Student: The target is Colicin D immunity protein domain-containing protein from Sphingobacterium: MTKGSTNTENTNFQKYLDLIRGFLSKEITSSVFETRFLQLRREDSQWMKSFSDHKGYRILDTLFLDVDEYVPDELYDLRDQFNINESELRKRLSAHLILLEQILL
The starting antibody Fv, numbered sequentially along each chain, is: VH: EVQLVESGGGLVQPGRSLRLSCAASGFTFSNYAMHWVRQVPGKGLEWVSGISGDGSTTGYVKSVKGRFTISRDNAKNSLYLQMNSLRAEDTALYYCVKTRIKKTPYDPLISWGQGTLVTVSS VL: DIQMTQSPSTLSASVGDRVTITCRASQSIGRDLAWYQQKPGKAPKFLIYKGSRLRRGTPSRFSGSGDGTEFSLTISSLQPDDFATYYCLEYDNWPFTFGQGTKVEIK

Predicted structure:
Amino acid sequence: MTKGSTNTENTNFQKYLDLIRGFLSKEITSSVFETRFLQLRREDSQWMKSFSDHKGYRILDTLFLDVDEYVPDELYDLRDQFNINESELRKRLSAHLILLEQILL
Amino acid sequence: EVQLVESGGGLVQPGRSLRLSCAASGFTFSNYAMHWVRQVPGKGLEWVSGISGDGSTTGYVKSVKGRFTISRDNAKNSLYLQMNSLRAEDTALYYCVKTRIKKTPYDPLISWGQGTLVTVSS
Amino acid sequence: DIQMTQSPSTLSASVGDRVTITCRASQSIGRDLAWYQQKPGKAPKFLIYKGSRLRRGTPSRFSGSGDGTEFSLTISSLQPDDFATYYCLEYDNWPFTFGQGTKVEIK
């Protein structure tokens, strides 16, 4: 029944990956992804421990900061140096998902 | 390119009212939450009030709630602070401040004006 | 309301020193902490948001860390331009709360 040392990692780490996959596969919208990803991060009581212990969490931290900069197309403004649009968000998530999948291997 | 110009400060007696204005340019004003922050000369910073881009959400620090009213006129690219029942402890330099573009008003204070001085003294 | 405790209140240092300023929140604010630099007679200058992300233009000698209630700003090698007062700000929800400030002075 027990899956060894990866059960806690699979619970939280896998949730982040499932959201990223759902967004990139267009199962969920950018708005739903943003809301759920940021809420999962905020509710992750083990984040600081996982950040120390789990190499995938450093990649997730970068993605958390990228999602924080995301704005929907109707608010996107090239003059605003702090925002990225959906196209840029998808590009960044796709690149980092490759790295995250390698960590699972 | 972002410009925030405060005006309306001055010397007033306790119990009186004053209205501060902030003229904004260089960005799409209605998309941004706006804030007032004050600083007693030589002292620290205090957040006073904030308002969402569409004006639907406002907030105040406890010491000014019920006395101060934040508002905006998106057609005029202007932010306001109506200050009633002024007290000596309201004496400060008042900054107009803008955030990043976000859906919520809970965001860092990015661009600051130069401030307008309010002195409350009998 | 959230209380922000910033320390030290004053810090004496020399050019080239590594300096660290801390802020503690009375309750968790997640990552919603920003850092500001202020010189006399000037408006505050925005440096860092989300606890650790540098604003474009902030020199790389500045770094921020923290999550929840404990946050720090580090200047890895203090430069003459860095003598100023530094403030943290929690922006998790209204009302926002500044720390009381840390004045970094030449030793």

Tutor: All structures and outcomes here are computed, so each verdict on binding comes from a predicted interface rather than a measurement.

Student: The first candidate combines heavy-chain F27E and K102A with light-chain R31L. F27 grazes target R79, and K102 hydrogen-bonds to the target's D68 backbone. R31 salt-bridges to target D61 and rests on F64, near the like-charged R41. What happens?

Tutor: The predicted effect is strongly negative, with no reliable pose. Losing positive charges beside acidic target residues may hurt, but the mutations can't be judged separately.

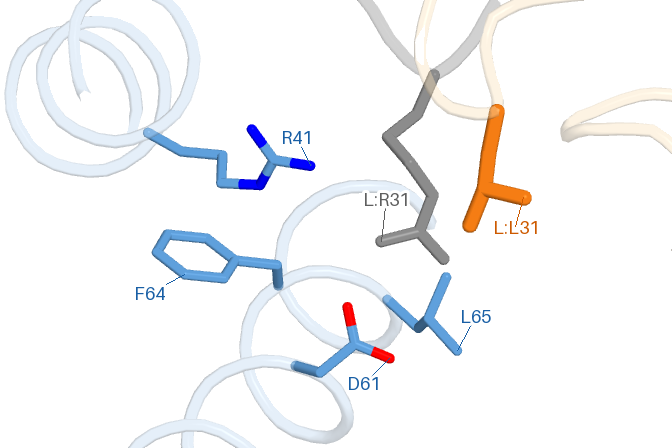
Light-chain R31L near target R41, D61 and F64, with the old side chain gray, the new one orange and target residues blue. These views use one predicted model apiece and draw its polar contacts as dashes; the text follows the consensus of the predictions, so the two can differ.

Student: What about heavy-chain R100I and I101V with light-chain R56N? R100 pairs with target D68 and touches F82. I101 lies against target L75, D80 and N83, its backbone bonding to D80, while R56 hydrogen-bonds to target Q81.

Tutor: This is computed to be very unfavorable. The model can't place the antibody with confidence, perhaps partly because isoleucine cannot replace the salt bridge to D68.

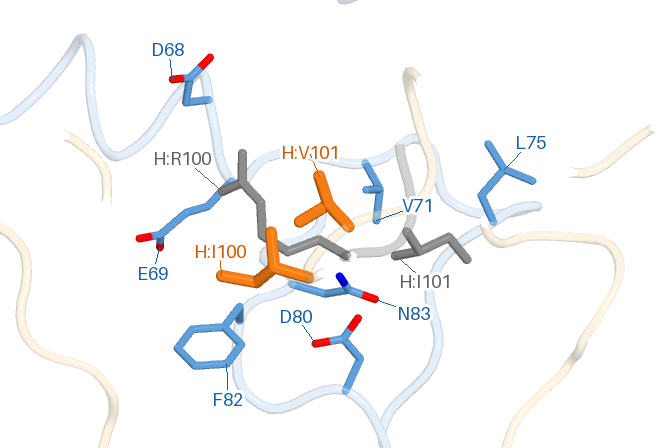
Heavy-chain R100I and I101V with target D68, L75, D80 and F82.

Student: Next come heavy-chain F27D and K103L with light-chain R53Y. F27 brushes target R79, and K103 pairs with target E34. R53 salt-bridges to target D66 and E69 and contacts L65, close to R92.

Tutor: A large negative effect is predicted, again without a dependable pose. Removing positive charges while adding a negative one plausibly suits this acidic surface poorly.

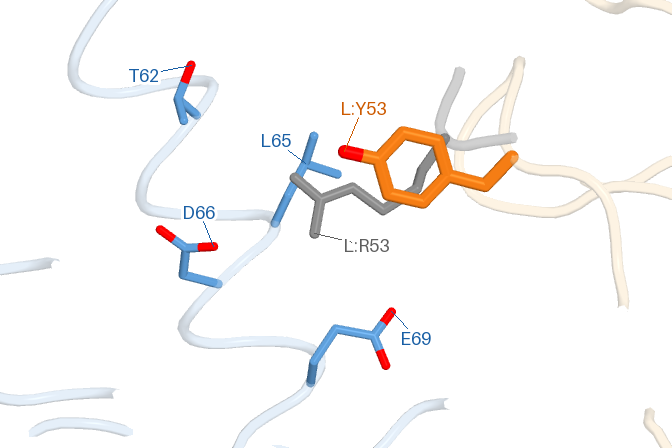
Light-chain R53Y beside target L65, D66 and E69.

Student: And heavy-chain R100S and K102R with light-chain R53M? The heavy-chain residues both contact target D68, and R53 reaches target L65, D66 and E69.

Tutor: The combination is computed to be highly unfavorable, and its docking is uncertain. Methionine is long, but neither it nor serine can form the salt bridges that the arginines supply.

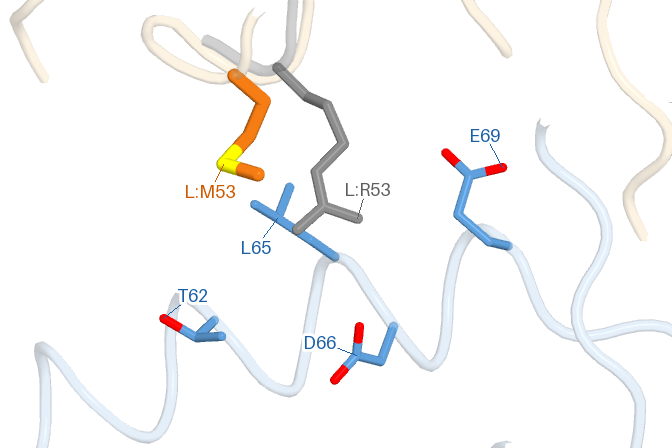
Light-chain R53M with target L65, D66 and E69.

Student: What does heavy-chain I101P do alone, given the isoleucine's contacts with target L75, D80 and N83?

Tutor: The predicted effect is neutral, so it isn't kept. Proline retains only N83, and lacks a backbone NH to donate. Meanwhile heavy-chain N31 settles against target L75, and heavy-chain Y32 bonds to target D77 and leans on D80, which may compensate.

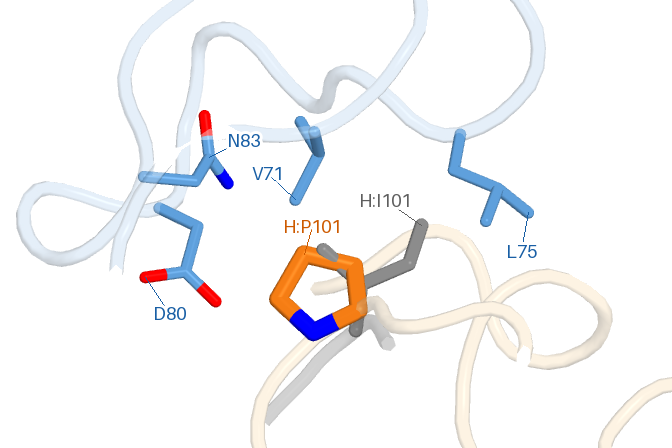
Heavy-chain I101P among target L75, D80 and N83.

Student: Consider light-chain Y49D, R53L, R56Y and D92G. Y49 hydrogen-bonds to target E69 and touches F82, R53 pairs with target D66 and E69, and R56 holds target Q81. D92 has no regular partner.

Tutor: They are computed to be very unfavorable, leaving no trustworthy pose. An aspartate near target E69 could be repelled, especially with the neighboring arginine gone.

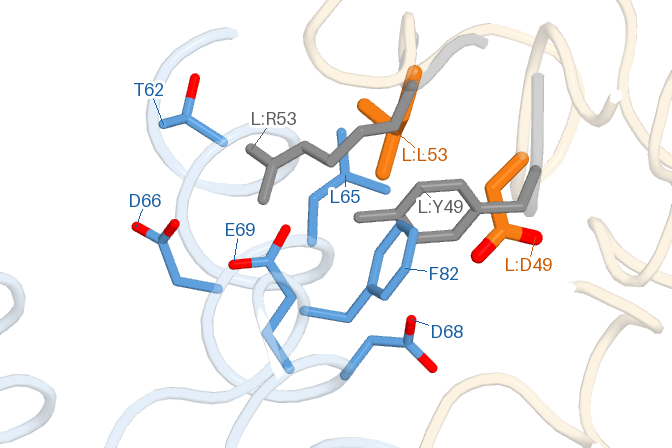
Light-chain Y49D and R53L, overlaid on the working design's pose near target D66, E69 and F82.

Student: How about light-chain R31E, Y49N, R53L and R56A? The originals contact target D61 and F64, E69 and F82, D66 and E69, and Q81, respectively.

Tutor: The predicted effect is sharply negative, and no convincing complex emerges. Glutamate would face target D61, and the set strips much positive charge, so electrostatics is a reasonable suspect.

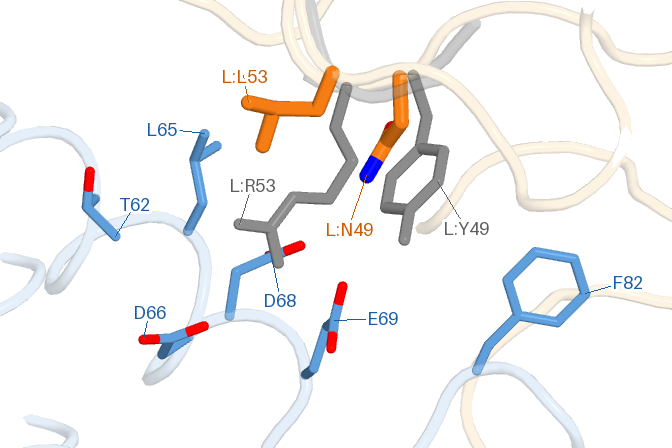
Light-chain Y49N and R53L, superimposed on the working design's pose beside target L65, E69 and F82.

Student: Now take heavy-chain I101P, K102R and I110T. I101 touches target L75, D80 and N83, K102 bonds to the target's D68 backbone, and I110 rests on target F82.

Tutor: These are computed to be favorable, and all enter the working design. R102 bonds to the target backbone at D68 and F82 and lies against V71. P101 keeps target N83, T110 keeps F82, and heavy-chain K98 gains a salt bridge to target D80. Arginine's broad hydrogen-bonding tip may help, though its contribution isn't isolated.

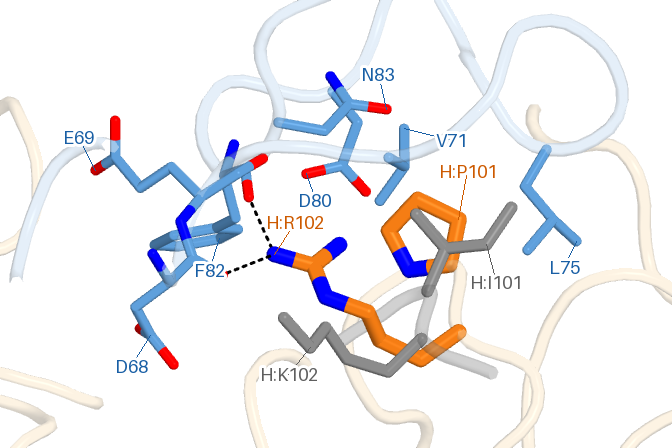
Heavy-chain I101P and K102R with target D68, V71, F82 and N83.

Student: Light-chain G30 has no consistent target contact. What does G30Y do?

Tutor: Its predicted effect is positive, and it joins the working design. The tyrosine packs against target R41, R42 and F64, while light-chain D92 gains a salt bridge to R42. An aromatic ring suits both arginine and phenylalanine neighbors, and probably covers surface that glycine leaves bare.

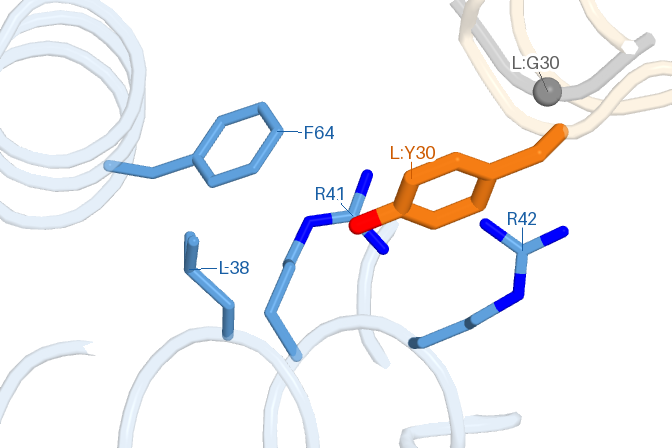
Light-chain G30Y beside target R41, R42 and F64.

Student: What about heavy-chain K98G, where the lysine pairs with target D80?

Tutor: That is computed to be unfavorable. Glycine makes no lasting contact, and hydrogen bonds from heavy-chain T28, N31 and Y32 to target L75 and D77 also disappear. The salt bridge seems to steady this whole target loop against the antibody.

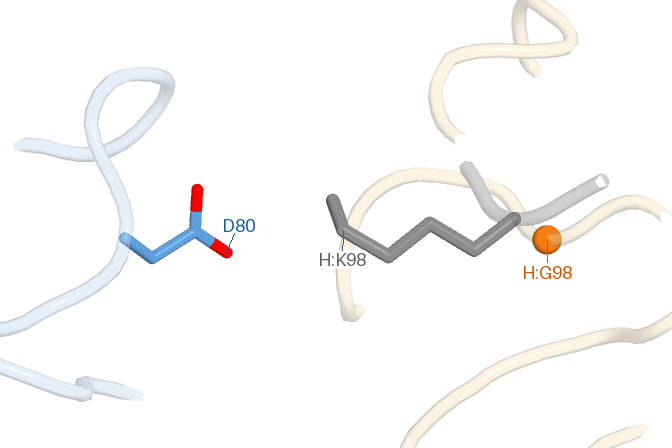
Heavy-chain K98G and target D80.

Student: Heavy-chain T28 bonds to target R79 and, through its backbone, to D77. How does T28H fare?

Tutor: Essentially no change is predicted, and the working design keeps threonine. Histidine preserves those bonds and adds packing on D77, apparently to little benefit.

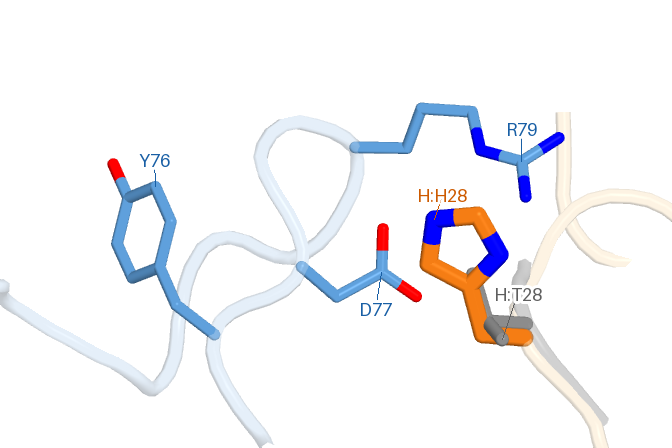
Heavy-chain T28H near target D77 and R79.

Student: Another candidate has heavy-chain G26L and R100I with light-chain Y30F. G26 skims target R79, R100 engages target D68 and F82, and Y30 covers target R41, R42 and F64.

Tutor: The predicted effect is strongly negative. L26 still only skims, and F30 keeps the tyrosine's packing. I100 retains F82 but loses the D68 salt bridge, and heavy-chain R102 lets go of target E69 and V71. That points toward R100I without proving it.

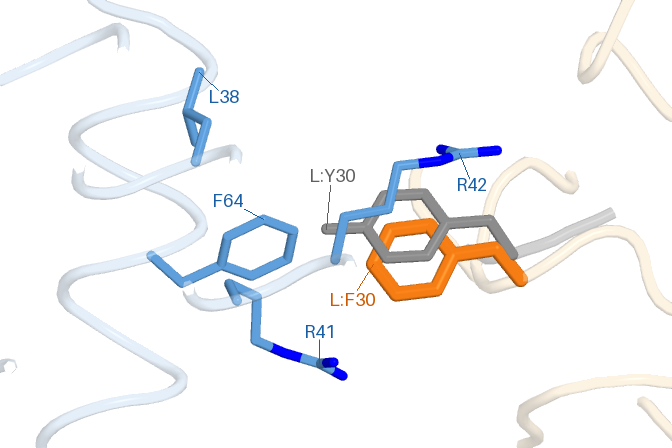
Light-chain Y30F with target R41, R42 and F64.

Student: And light-chain R56P, replacing an arginine that bonds to and lies against target Q81?

Tutor: It is computed to be neutral and isn't adopted. Proline gives up the hydrogen bond but packs on target Q81 and F82, so this position appears not to need a charge.

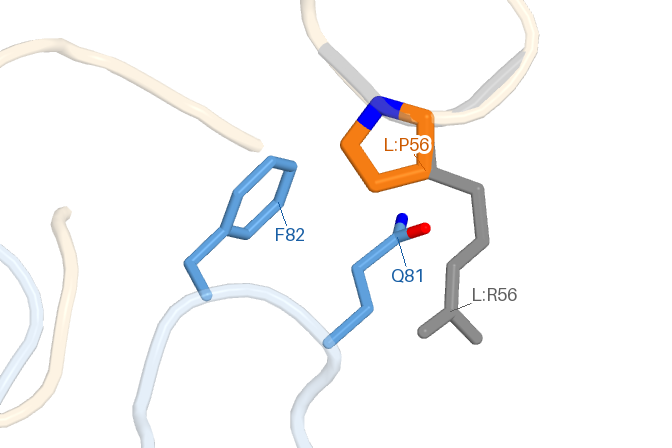
Light-chain R56P next to target Q81 and F82.

Student: Suppose heavy-chain P101I and R102K accompany light-chain Y30E and F96Y. P101 touches target N83, and R102 contacts target D68, E69 and V71. Y30 lies on target R41, R42 and F64, while F96 has no steady partner.

Tutor: Together they are computed to be very unfavorable. I101 reaches target V71, L75 and N83, and K102 pairs with target D68 but loses E69 and V71. Neither E30 nor Y96 holds the target, and heavy-chain N31 and Y32 lose bonds to target L75 and D77. Undoing earlier gains in both chains probably explains the drop.

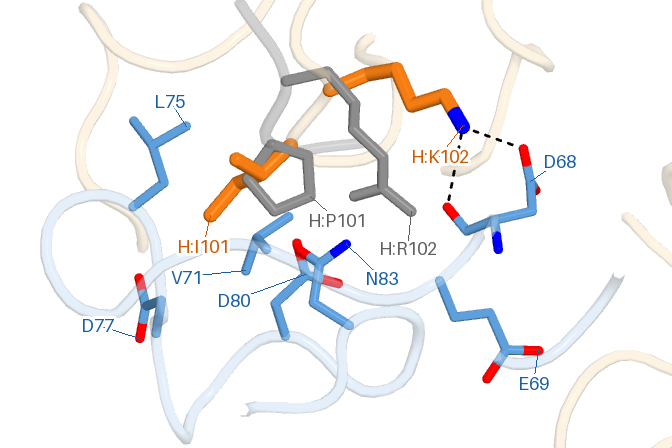
Heavy-chain P101I and R102K among target D68, V71, L75 and N83.

Student: Heavy-chain T110 sits against target F82. What happens with T110G?

Tutor: A large negative effect is predicted. Glycine loses F82, and heavy-chain R102 trades its target E69 contacts for a salt bridge to D68. The side chain likely both cradles the ring and supports the antibody loop, which glycine may loosen.

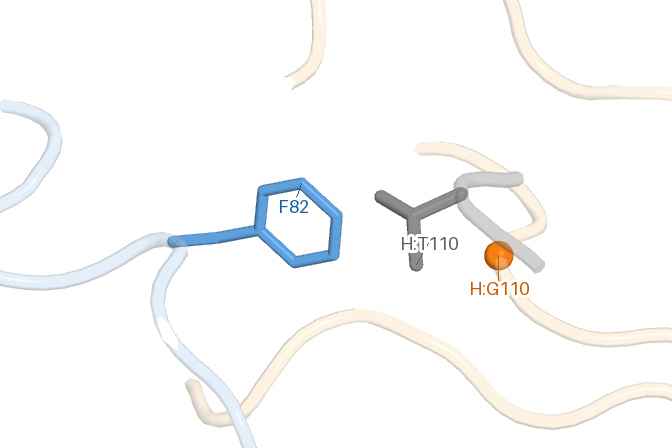
Heavy-chain T110G beside target F82.

Student: What of heavy-chain T28H and P101K with light-chain Y49L? T28 bonds to target D77 and R79, P101 touches target N83, and Y49 contacts target E69 and F82.

Tutor: This candidate is computed to be unfavorable. K101 reaches target L75 and D77, while H28 now only brushes D77 and R79, and heavy-chain N31 and Y32 lose hydrogen bonds. L49 keeps F82 but cannot bond to E69. Since T28H alone is neutral, suspicion falls on the other mutations.

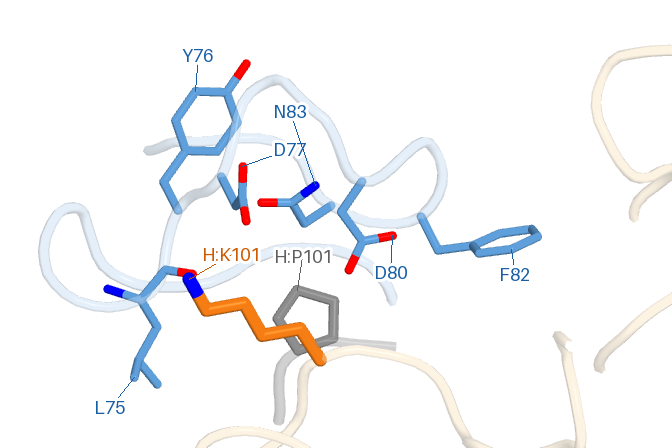
Heavy-chain P101K with target L75, D77 and N83.

Student: Then there are heavy-chain F27V, T28H and P108A with light-chain R53K. F27 grazes target D77 and R79, T28 bonds to both, and P108 has no regular contact. R53 contacts target L65 and pairs with D66, near R92.

Tutor: The predicted effect is positive, and all pass into the working design. V27 and A108 still contribute little contact, while H28 holds target D77 but loses the R79 bond. K53 stays on L65 without the D66 salt bridge, and light-chain R56 gains a backbone bond to target Q81. These contacts don't readily explain the gain.

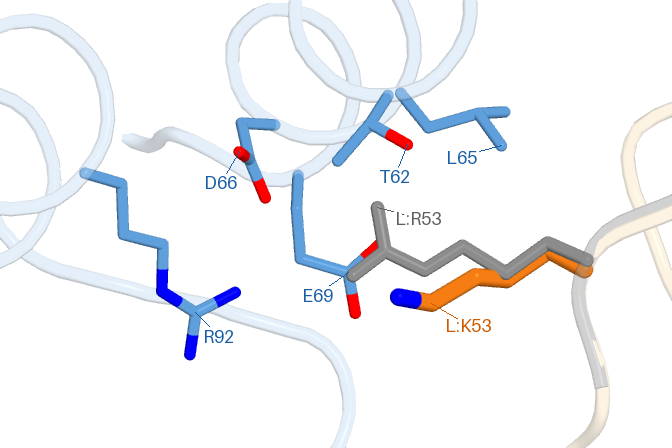
Light-chain R53K near target L65, D66 and R92.

Student: How do heavy-chain P101W and light-chain R31I and D32Q fare? P101 touches target F82 and N83, R31 pairs with target D61 and rests on F64, and D32 pairs with target R42.

Tutor: They are computed to be highly unfavorable. W101 lies against target E69, Y70 and V71 instead, I31 keeps only F64, and Q32 has no stable contact. Lost salt bridges and tryptophan's bulk could both contribute.

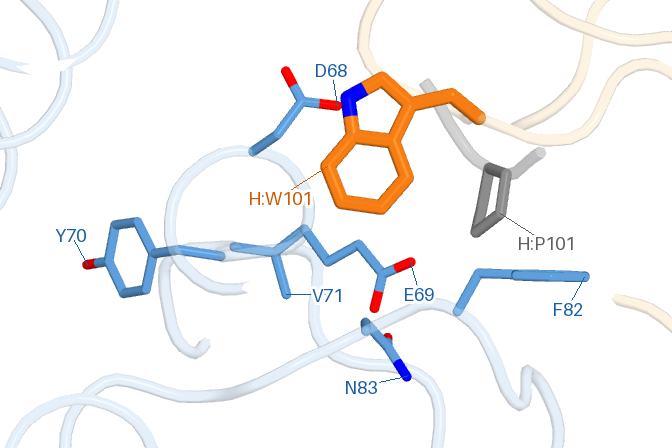
Heavy-chain P101W near target E69, Y70, V71 and F82, with the earlier binder overlaid on the new pose.

Student: Which design comes out best overall?

Tutor: The one carrying heavy-chain F27V, T28H, I101P, K102R, P108A and I110T with light-chain G30Y and R53K. Its predicted interface is confident and far more favorable than the starting one: VH: EVQLVESGGGLVQPGRSLRLSCAASGVHFSNYAMHWVRQVPGKGLEWVSGISGDGSTTGYVKSVKGRFTISRDNAKNSLYLQMNSLRAEDTALYYCVKTRPRKTPYDALTSWGQGTLVTVSS VL: DIQMTQSPSTLSASVGDRVTITCRASQSIYRDLAWYQQKPGKAPKFLIYKGSKLRRGTPSRFSGSGDGTEFSLTISSLQPDDFATYYCLEYDNWPFTFGQGTKVEIK

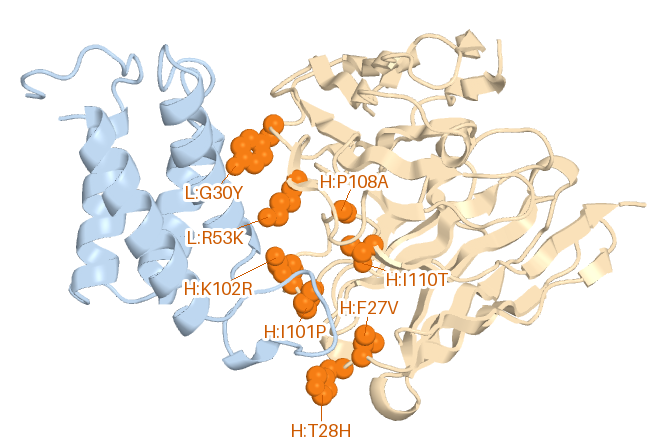
The whole final complex, with the target pale blue, the binder pale orange and side chains that differ from the start as orange spheres.

Student: So what does this target want from a binder?

Tutor: The predictions favor positive side chains facing its acidic residues: heavy-chain K98 at target D80, heavy-chain R100 and light-chain K50 at target D68, and light-chain R31 at target D61. Heavy-chain R102 adds bonds to the target backbone. They also favor enclosing target F82 with heavy-chain P101 and T110 and light-chain F46, Y49 and R55, while polar heavy-chain N31 and Y32 hold the target loop from L75 to D80.

The basic patch at target R41 and R42 suits an aromatic at light-chain 30, flanked by light-chain aspartates 32, 67 and 92. Heavy-chain 28 and light-chain 56 show some tolerance.

The predictions argue against glycine at heavy-chain 98 or 110. They also discourage uncharged residues at heavy-chain 100 or light-chain 31 and 53, replacing light-chain Y49, and lysine or tryptophan at heavy-chain 101, though that evidence comes only from combined mutations.